A tyrosine on a strand near the end of the target's chain lay where two of the nanobody's binding loops converged, its ring offering a nonpolar face and its hydroxyl a hydrogen-bonding partner. The target was a DUF4165 domain-containing protein from Enterobacteriaceae, and the binder was a 118-residue nanobody (VHH).

Target sequence: MTLNLISGLDRYERVTVTRDSDKKVMYSSVSTKTSVADRIVAADGTEYYGKDMVLPALGEGTFTVVNETLDIRQTVVSTSTYHFIVD

Starting design: QVQLVESGGGLVQAGGSLRLSCAASRSSISFGRMGWYRQAPGKQRELVADISSDGSTNYADSVKGRFTIARDNAKNTAYLQMNSLKPEDTAVYYCNAQLGDSFSLRLWGQGTQVTVSS

Folding the sequences together gives this model.
Amino acid sequence: MTLNLISGLDRYERVTVTRDSDKKVMYSSVSTKTSVADRIVAADGTEYYGKDMVLPALGEGTFTVVNETLDIRQTVVSTSTYHFIVD
Amino acid sequence: QVQLVESGGGLVQAGGSLRLSCAASRSSISFGRMGWYRQAPGKQRELVADISSDGSTNYADSVKGRFTIARDNAKNTAYLQMNSLKPEDTAVYYCNAQLGDSFSLRLWGQGTQVTVSS
């Protein structure tokens, strides 16, 4: 499974994927700003960094994704949580 | 593999129509904003159209009045109706969808080729 991560120019994104059955952390990373070529321009002219995150094979089950948006001081400014099923 | 799957691409004459579809494989995923992007050889990938979960739409100026985006929330499927196709619309078309309401996390499809001949 490959997720595309979108990050504001003054933001970092921390993503954790956990298997619900045993709470195992399947994936954890913090975005880095490694290339101008990763920039994406939204319809309103806003610029973002985009990059792909390749998750390991998760197997069947239920998973929780927590995405924390960080400011430049590494303070969490928002959190989103998403649950999904792999059949 | 969990992935978005595009369908409906192909070869069509100028002035013709195609309908693209996009849905997730092998999973129960609830999507937020869904959209279509396209990339022609030697060009950057550009937004074509997107649609929010409540049905609000946005289009690139180059396709307004010719393309219509729609979604079926029960099926988590997006559609792009492409009418009055021009050779300039020739590209690989990619579906993109947000995981839930996360602005930052999206899935991409593998792309479907659309070729418009004169």

Numbering ran sequentially along each chain and followed no antibody scheme. The tyrosine was target Tyr82, contacted by binder Ile29 in CDR1 and Leu99 in CDR3. CDR3 also ran alongside the target's first strand, making backbone hydrogen bonds with Asn4 and Ile6, while CDR1 paired similarly with Ile85 and Asp87.

All structures and outcomes here were computed by structure prediction, and none was confirmed by experiment. At each step a script made substitutions in the reference, meaning the best design so far, and the variant was compared with it.

The first step combined S27R in CDR1 with L99R in CDR3. Ser27 had only grazed target Ile85 and Asp87, whereas Leu99 had rested against target Leu3 and Tyr82. Predicted binding was reduced, and the variant could not be placed reliably. A charge in leucine's nonpolar niche was a plausible cause, though either arginine could have contributed.

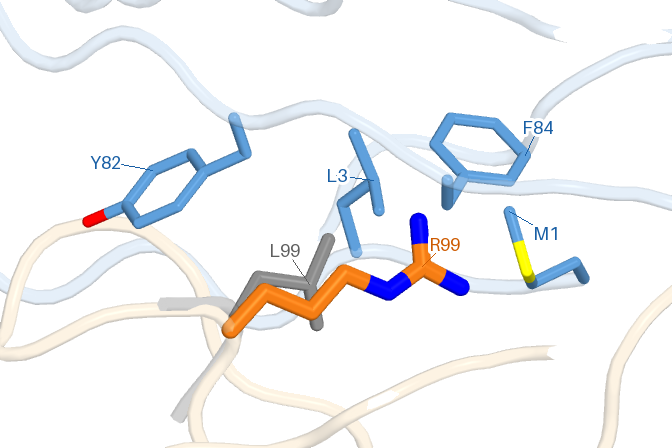
L99R is shown near target Met1, Leu3, Tyr82 and Phe84, with the old side chain gray, the new one orange and target residues blue. The close-ups each come from a single predicted structure, whose polar contacts are dashed; the text follows the consensus of the predictions, so the two can differ.

Next came G100S and S102T, both in CDR3. Gly100 had brushed target Tyr82, and Ser102 had hydrogen-bonded to target Asn67. The pair reduced predicted binding and left the pose uncertain. Both substitutions added bulk near the backbone, which this part of the loop may have accommodated poorly.

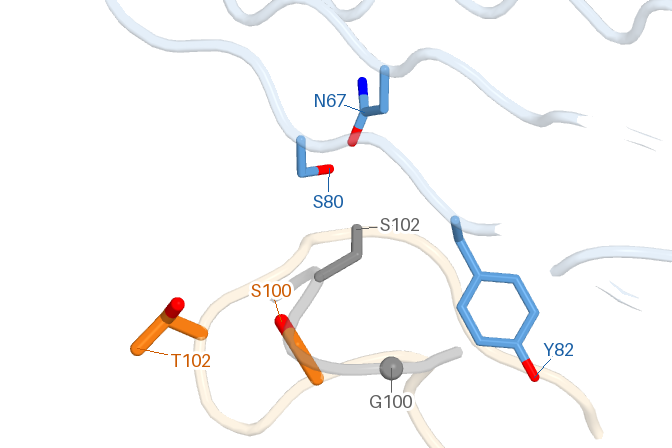
S102T and G100S are laid onto the earlier pose near target Asn67, Ser80 and Tyr82.

Step three brought R26N and S27A to CDR1 and S102D to CDR3. Arg26 had paired its backbone with target Asp87, Ser27 had lain just within reach of Ile85 and Asp87, and Ser102 had bonded to Asn67. Predicted binding fell, with no dependable pose. Removing a positive charge and adding a negative one may have suited this acidic target badly.

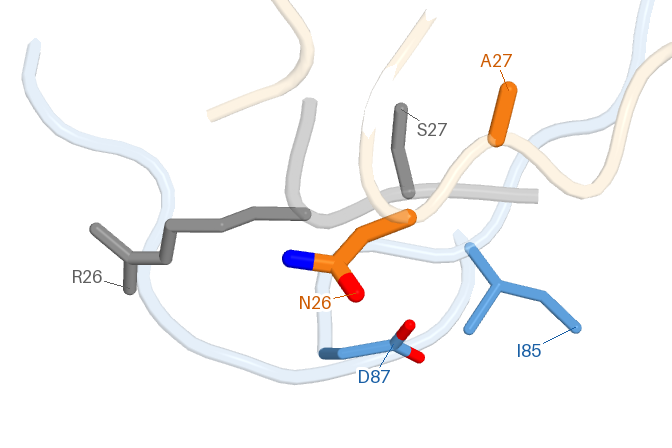
R26N and S27A are laid onto the earlier pose beside target Ile85 and Asp87.

Step four joined S27M with F103V and S104F in CDR3. Ser27 had made little contact, and Phe103 had leaned on target Ile6 and Tyr48. Ser104 had hydrogen-bonded to target Glu13 and the Ile6 backbone. Predicted binding was greatly improved, and this variant became the reference. Phe104 gave up Glu13 but kept the backbone pairing and settled against Ile6, while Val103 only skimmed Ile6 and Met27 skimmed target Tyr82. Binder Asn96 gained a hydrogen bond to target Asn4, binder Arg106 pressed against Asn4, and binder Trp108 paired its backbone with target Thr2, although Leu99 lost target Leu3. Moving the aromatic ring along by one position may have let CDR3 pair more fully with the strand, but no substitution could be credited alone.

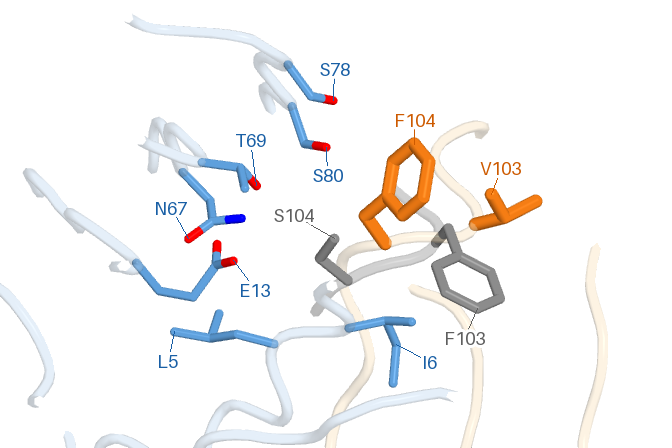
S104F and F103V are shown with target residues including Leu5, Ile6, Glu13 and Asn67.

L99S and S102K followed. In the new reference, Leu99 lay against target Tyr82 and Ser102 hydrogen-bonded to target Ser80. Predicted binding dropped sharply, and no trustworthy pose emerged. Serine would have covered little of the tyrosine ring, and lysine was probably too long to reproduce the short polar contact.

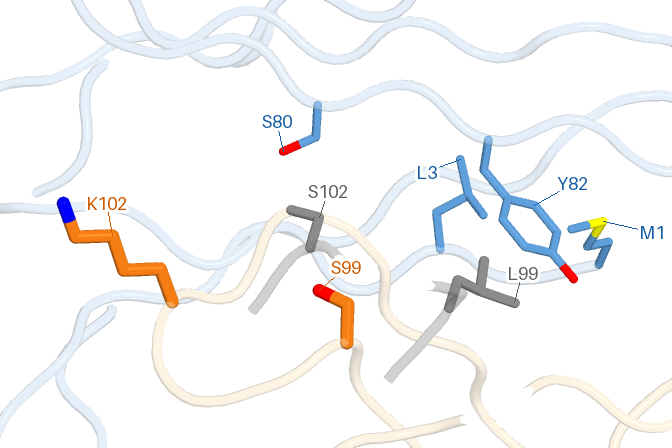
S102K and L99S are laid onto the earlier pose near target Leu3, Ser80 and Tyr82.

Step six altered the stretch beside the target's first strand with F104L, L105T and L107I. Phe104 had engaged target Ile6, Leu105 had met Leu3, and Leu107 had met Met1. The result was reduced predicted binding. Yet Leu104 and Ile107 kept those partners, and Thr105 touched target Leu3, Leu5 and Tyr82, hydrogen-bonding to the tyrosine. Other contacts appeared too, including binder Leu99 with target Phe84, while Arg106 stopped pressing against target Asn4. The contacts did not explain the decline, which showed that more of them need not mean a better prediction.

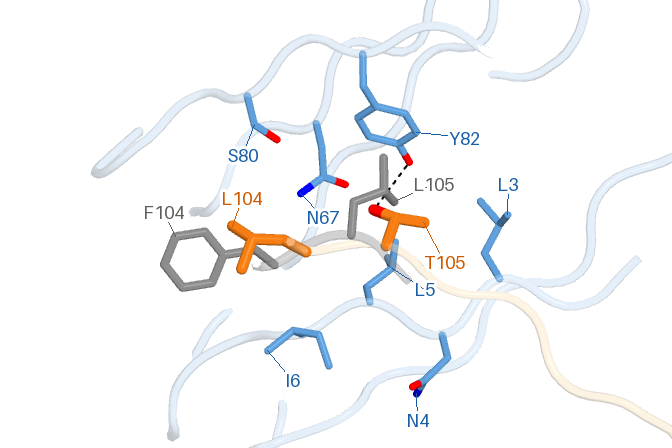
L105T and F104L are shown with target residues including Leu3, Leu5, Ile6 and Tyr82.

M27F and L105Y then introduced aromatic rings. Met27 had been in marginal contact with target Tyr82, and Leu105 had sat against target Leu3. A large reduction in predicted binding followed, without a credible pose. A rigid tyrosine may have crowded the space that leucine occupied, though the phenylalanine's share was unknown.

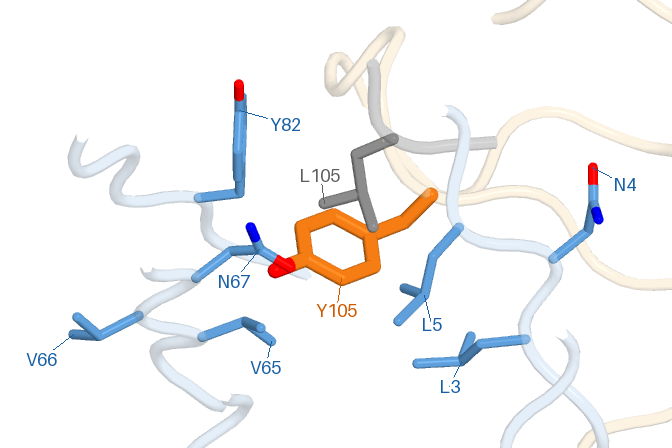
L105Y is shown near target Leu3, Leu5, Val65 and Tyr82.

Step eight made L99I, S102G and L107P. The old residues had contacted target Tyr82, Ser80 and Met1, respectively. Predicted binding was much reduced, and the binder's position was unresolved. Proline lacks a backbone NH and fits poorly within a strand, so it may have disturbed the pairing on either side. Glycine also removed the hydroxyl that had reached Ser80.

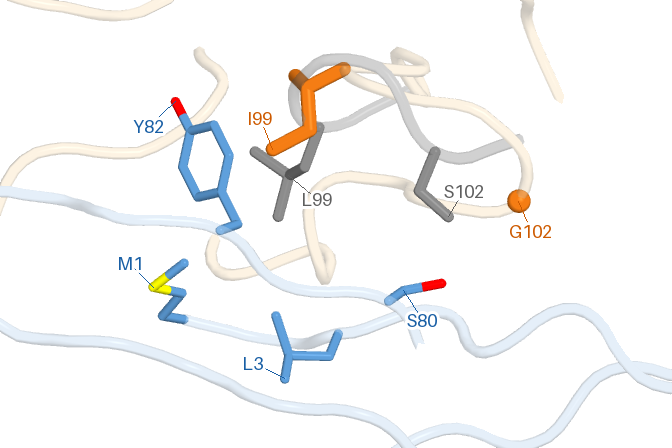
L99I and S102G are laid onto the earlier pose near target Leu3, Ser80 and Tyr82.

Step nine paired I29V in CDR1 with S102N. Ile29 by then had no consistent partner, while Ser102 bonded to target Ser80. Predicted binding improved, and both substitutions were carried into the reference. Asn102 hydrogen-bonded to target Asn67 and the backbone of Thr81, Val29 lightly touched target Tyr82 and Phe84, and binder Arg26 added a bond to the Asp87 backbone. An amide can both donate and accept hydrogen bonds and reaches further than serine's hydroxyl, which probably helped it bridge neighboring strands, although valine's contribution was not separated.

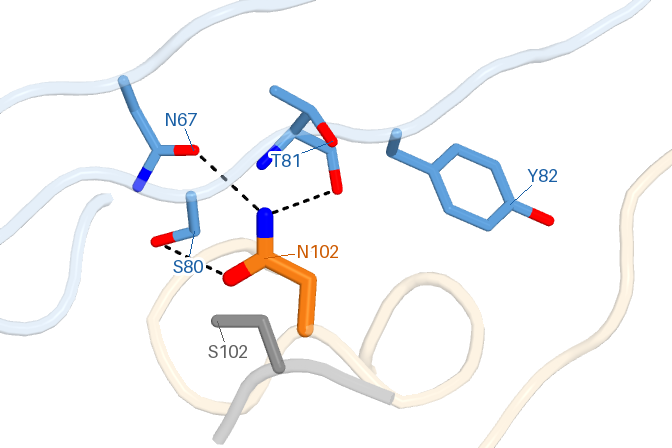
S102N is shown with target Asn67, Ser80, Thr81 and Tyr82.

R26S, N58H and L105A touched all three CDRs. Arg26 had bonded to target Asp87, Asn58 in CDR2 had grazed target Ala43, and Leu105 now nestled against target Leu3 and Val65. Predicted binding was heavily reduced, and no pose could be trusted. Alanine probably left the nonpolar patch underfilled, and serine lacked arginine's reach toward Asp87.

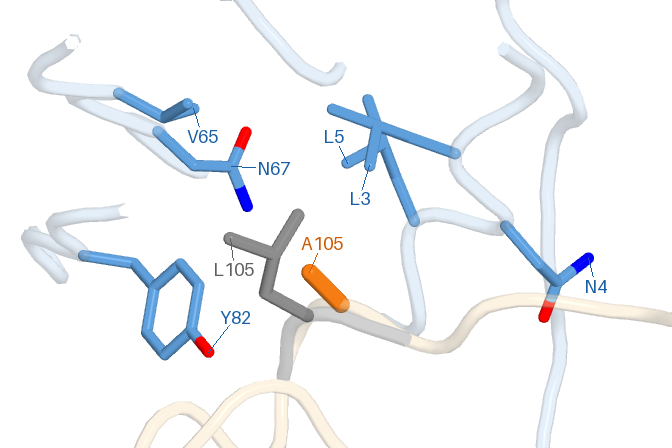
L105A is shown near target Leu3, Leu5, Val65 and Tyr82.

Step eleven comprised S28L, R106H and L107S. Ser28 had paired with target Ile85, Arg106 had paired with Asn4 while lying across Asn4 and Ile6, and Leu107 had covered Met1 and Leu3. Predicted binding declined steeply, and the pose shifted. Leu28 kept Ile85, but Ser107 had no lasting contact. His106 paired with target Thr2 instead of Asn4, binder Asn102 replaced Phe104 as the backbone partner of Ile6, and Asn96 lost its bond to Asn4. CDR3 had apparently slipped along the strand, perhaps because the side chains that held it in register were gone.

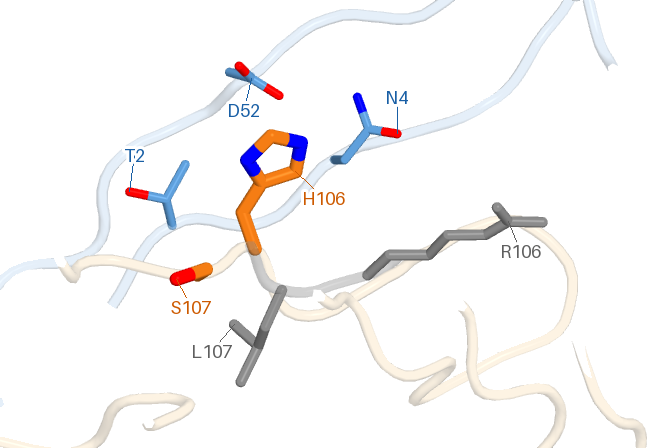
R106H and L107S are shown near target Thr2, Asn4 and Asp52, with the old binder laid onto the new pose.

N96L, L99N and F104H came next, all in CDR3. Asn96 had hydrogen-bonded to target Asn4, Leu99 had rested on Tyr82, and Phe104 on Ile6. They strongly reduced predicted binding and yielded no reliable complex. Each plausibly mismatched its partner, since leucine could not bond to an amide and the other two brought polar groups to nonpolar contacts.

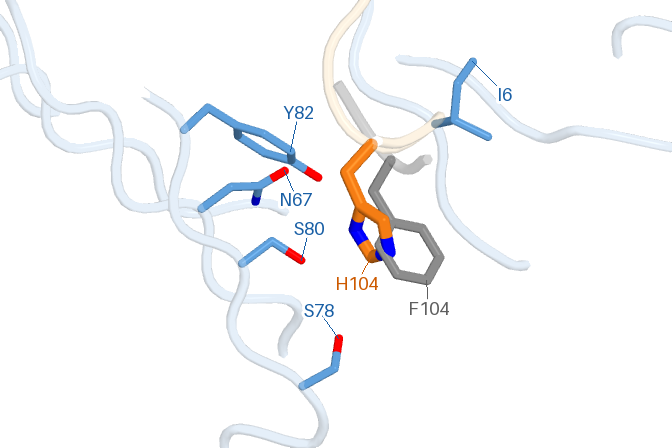
F104H is shown near target Ile6, Asn67, Ser78, Ser80 and Tyr82.

Step thirteen combined L99I with N102S. Leu99 had contacted target Tyr82, and Asn102 had linked target Asn67 and Thr81. Predicted binding was reduced by a wide margin. Ile99 still met Tyr82, but Ser102 merely brushed target Ser80. Binder Arg26 lost its added bond to Asp87, and Phe104 no longer lay against Ile6. This supported a role for the amide bridge, although isoleucine's different branching could also have unsettled the loop.

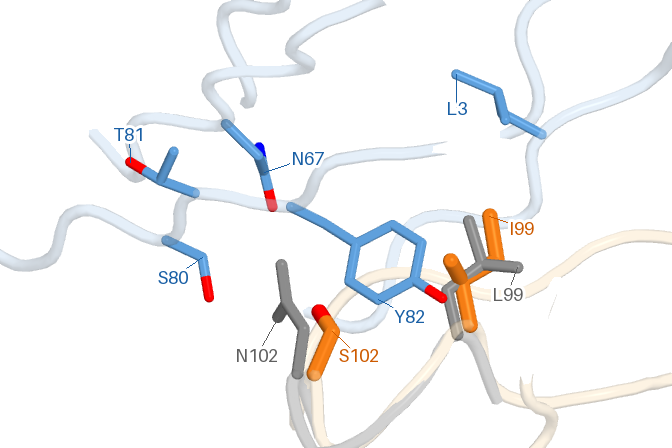
N102S and L99I are shown with target Leu3, Asn67, Ser80, Thr81 and Tyr82.

S28T, N102Y and R106K were then made together. Ser28 had engaged target Ile85, Asn102 had bonded to Asn67 and Thr81, and Arg106 had contacted Asn4 and Ile6. There was a large loss of predicted binding, with a shifted pose. Thr28 retained Ile85, but Tyr102 took over the backbone pairing with target Ile6, and Lys106 paired with Thr2 and formed a salt bridge with target Asp52. Binder Asn96 lost Asn4, and framework Leu47 lost target Ala42. The salt bridge seemingly could not offset the same slippage seen in step eleven.

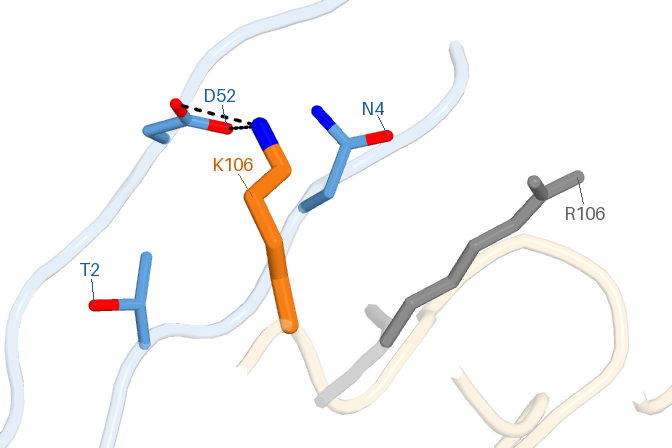
R106K is shown near target Thr2, Asn4 and Asp52, with the old binder laid onto the new pose.

Step fifteen made F104V and L105N. Phe104 had covered target Ile6, and Leu105 had covered target Leu3 and Val65. Predicted binding fell markedly, leaving the pose in doubt. Shrinking one hydrophobic side chain and making its neighbor polar probably weakened the fit on both faces of the paired strands.

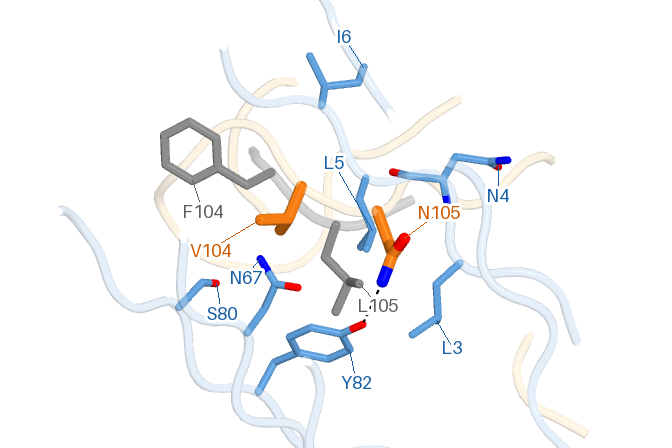
L105N and F104V are shown near target residues including Leu3, Leu5, Ile6 and Tyr82.

Y59R in CDR2 and G100A replaced residues that had only glanced off target Ala43 and Tyr82, respectively. Predicted binding was substantially reduced. Arg59 found no regular partner, while Ala100 sat against Tyr82. Meanwhile binder Asn102 lost target Asn67, Leu105 lost target Leu3, and Arg26 lost its added bond to Asp87. As with serine earlier, a side chain at position 100 may have distorted a turn that suited glycine.

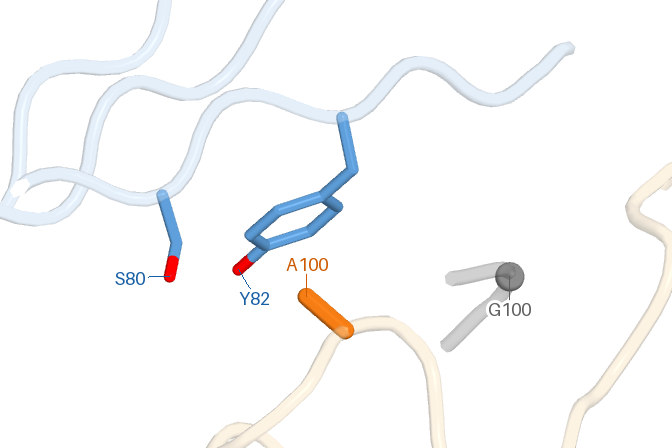
G100A is shown near target Ser80 and Tyr82, with the old binder laid onto the new pose.

Step seventeen involved F104Y and R106Q. Phe104 had lain against target Ile6, and Arg106 against target Asn4 and Ile6. Again predicted binding was greatly reduced. Both new residues kept their backbone pairing, but the Tyr104 ring did not settle on Ile6, and Gln106 kept only the Ile6 side-chain contact. Binder Asn96 lost its bond to Asn4, and Trp108 eased away from target Thr2. Backbone pairing apparently needed close-fitting side chains to support it.

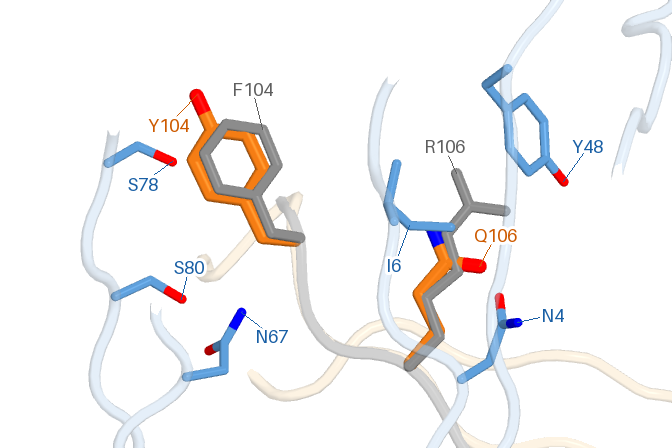
F104Y and R106Q are shown with target residues including Asn4, Ile6 and Tyr48.

Y59S, R106N and L107Y followed. Tyr59 had scarcely reached target Ala43, Arg106 had spanned Asn4 and Ile6, and Leu107 had met Met1 and Leu3. Predicted binding suffered a large reduction, and no placement was convincing. Asparagine was probably too short to stand in for arginine, and tyrosine may have been too bulky for leucine's place.

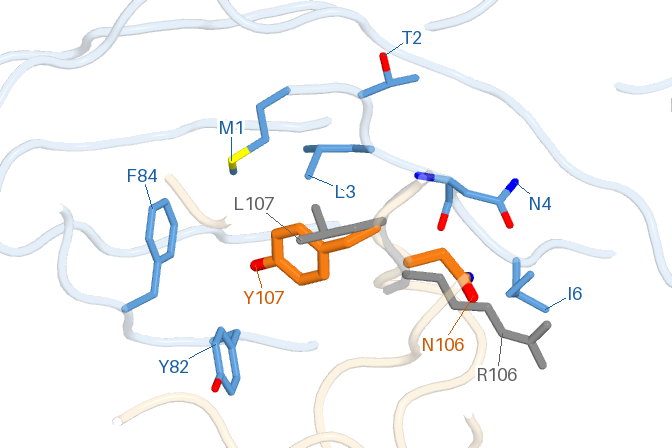
R106N and L107Y are laid onto the earlier pose near target residues including Met1, Leu3, Asn4 and Ile6.

Step nineteen combined R26Y, N96Q and N102S. Arg26 had bonded to target Asp87, Asn96 to Asn4, and Asn102 to Asn67 and Thr81. Predicted binding was sharply reduced. Tyr26 kept only the backbone pairing, Gln96 still bonded to Asn4, and Ser102 had no stable contact. Binder Phe104 gained target Ser80, but Leu105 lost Leu3 and Arg106 no longer pressed against Asn4. Losing the amide bridge was again a likely contributor.

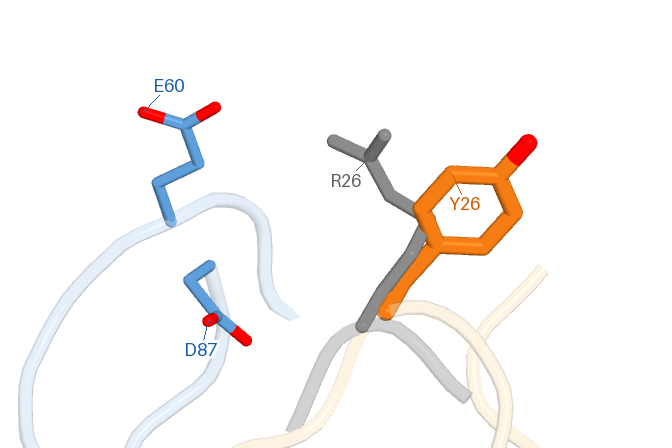
R26Y is shown with target Glu60 and Asp87.

The best design overall was the reference from step nine, carrying S27M, I29V, S102N, F103V and S104F. Its predicted binding was greatly improved over the start, and its interface was modelled with confidence.

Final design: QVQLVESGGGLVQAGGSLRLSCAASRMSVSFGRMGWYRQAPGKQRELVADISSDGSTNYADSVKGRFTIARDNAKNTAYLQMNSLKPEDTAVYYCNAQLGDNVFLRLWGQGTQVTVSS

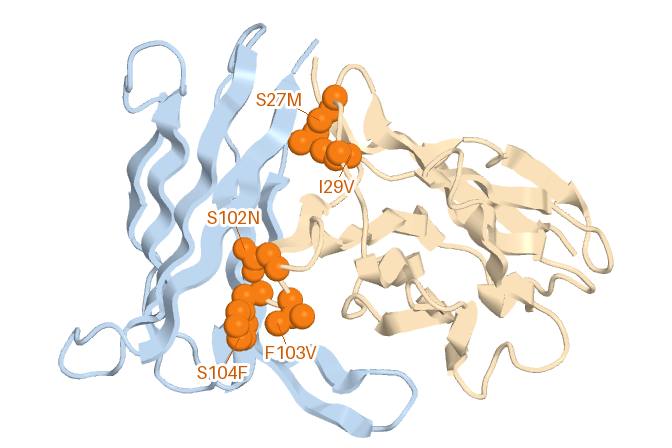
The whole final complex is shown with the target pale blue, the binder pale orange and the side chains that differ from the start as orange spheres.

The predictions favored a binder that paired its backbone with both ends of the target chain. Binder Phe104, Arg106 and Trp108 aligned with target Ile6, Asn4 and Thr2, while Arg26 and Ser28 aligned with target Asp87 and Ile85. Along CDR3, they favored phenylalanine at 104 against Ile6, a long arginine at 106 across Asn4 and Ile6, and leucines at 99, 105 and 107 against the nonpolar surface of target Tyr82, Leu3, Val65 and Met1. Binder Met27 added cover over Met1 and Phe84. Polar partners were best met by asparagines, at 96 for target Asn4 and at 102 for target Asn67 and Thr81, with glycine kept at 100.

Because substitutions always came in groups, these preferences remained inferences. The predictions argued against polar, undersized or bulky replacements for the leucines, against proline in the paired strand, and against even conservative changes at 104 and 106. Above all, they favored keeping CDR3 in register over gaining a new contact, even a salt bridge.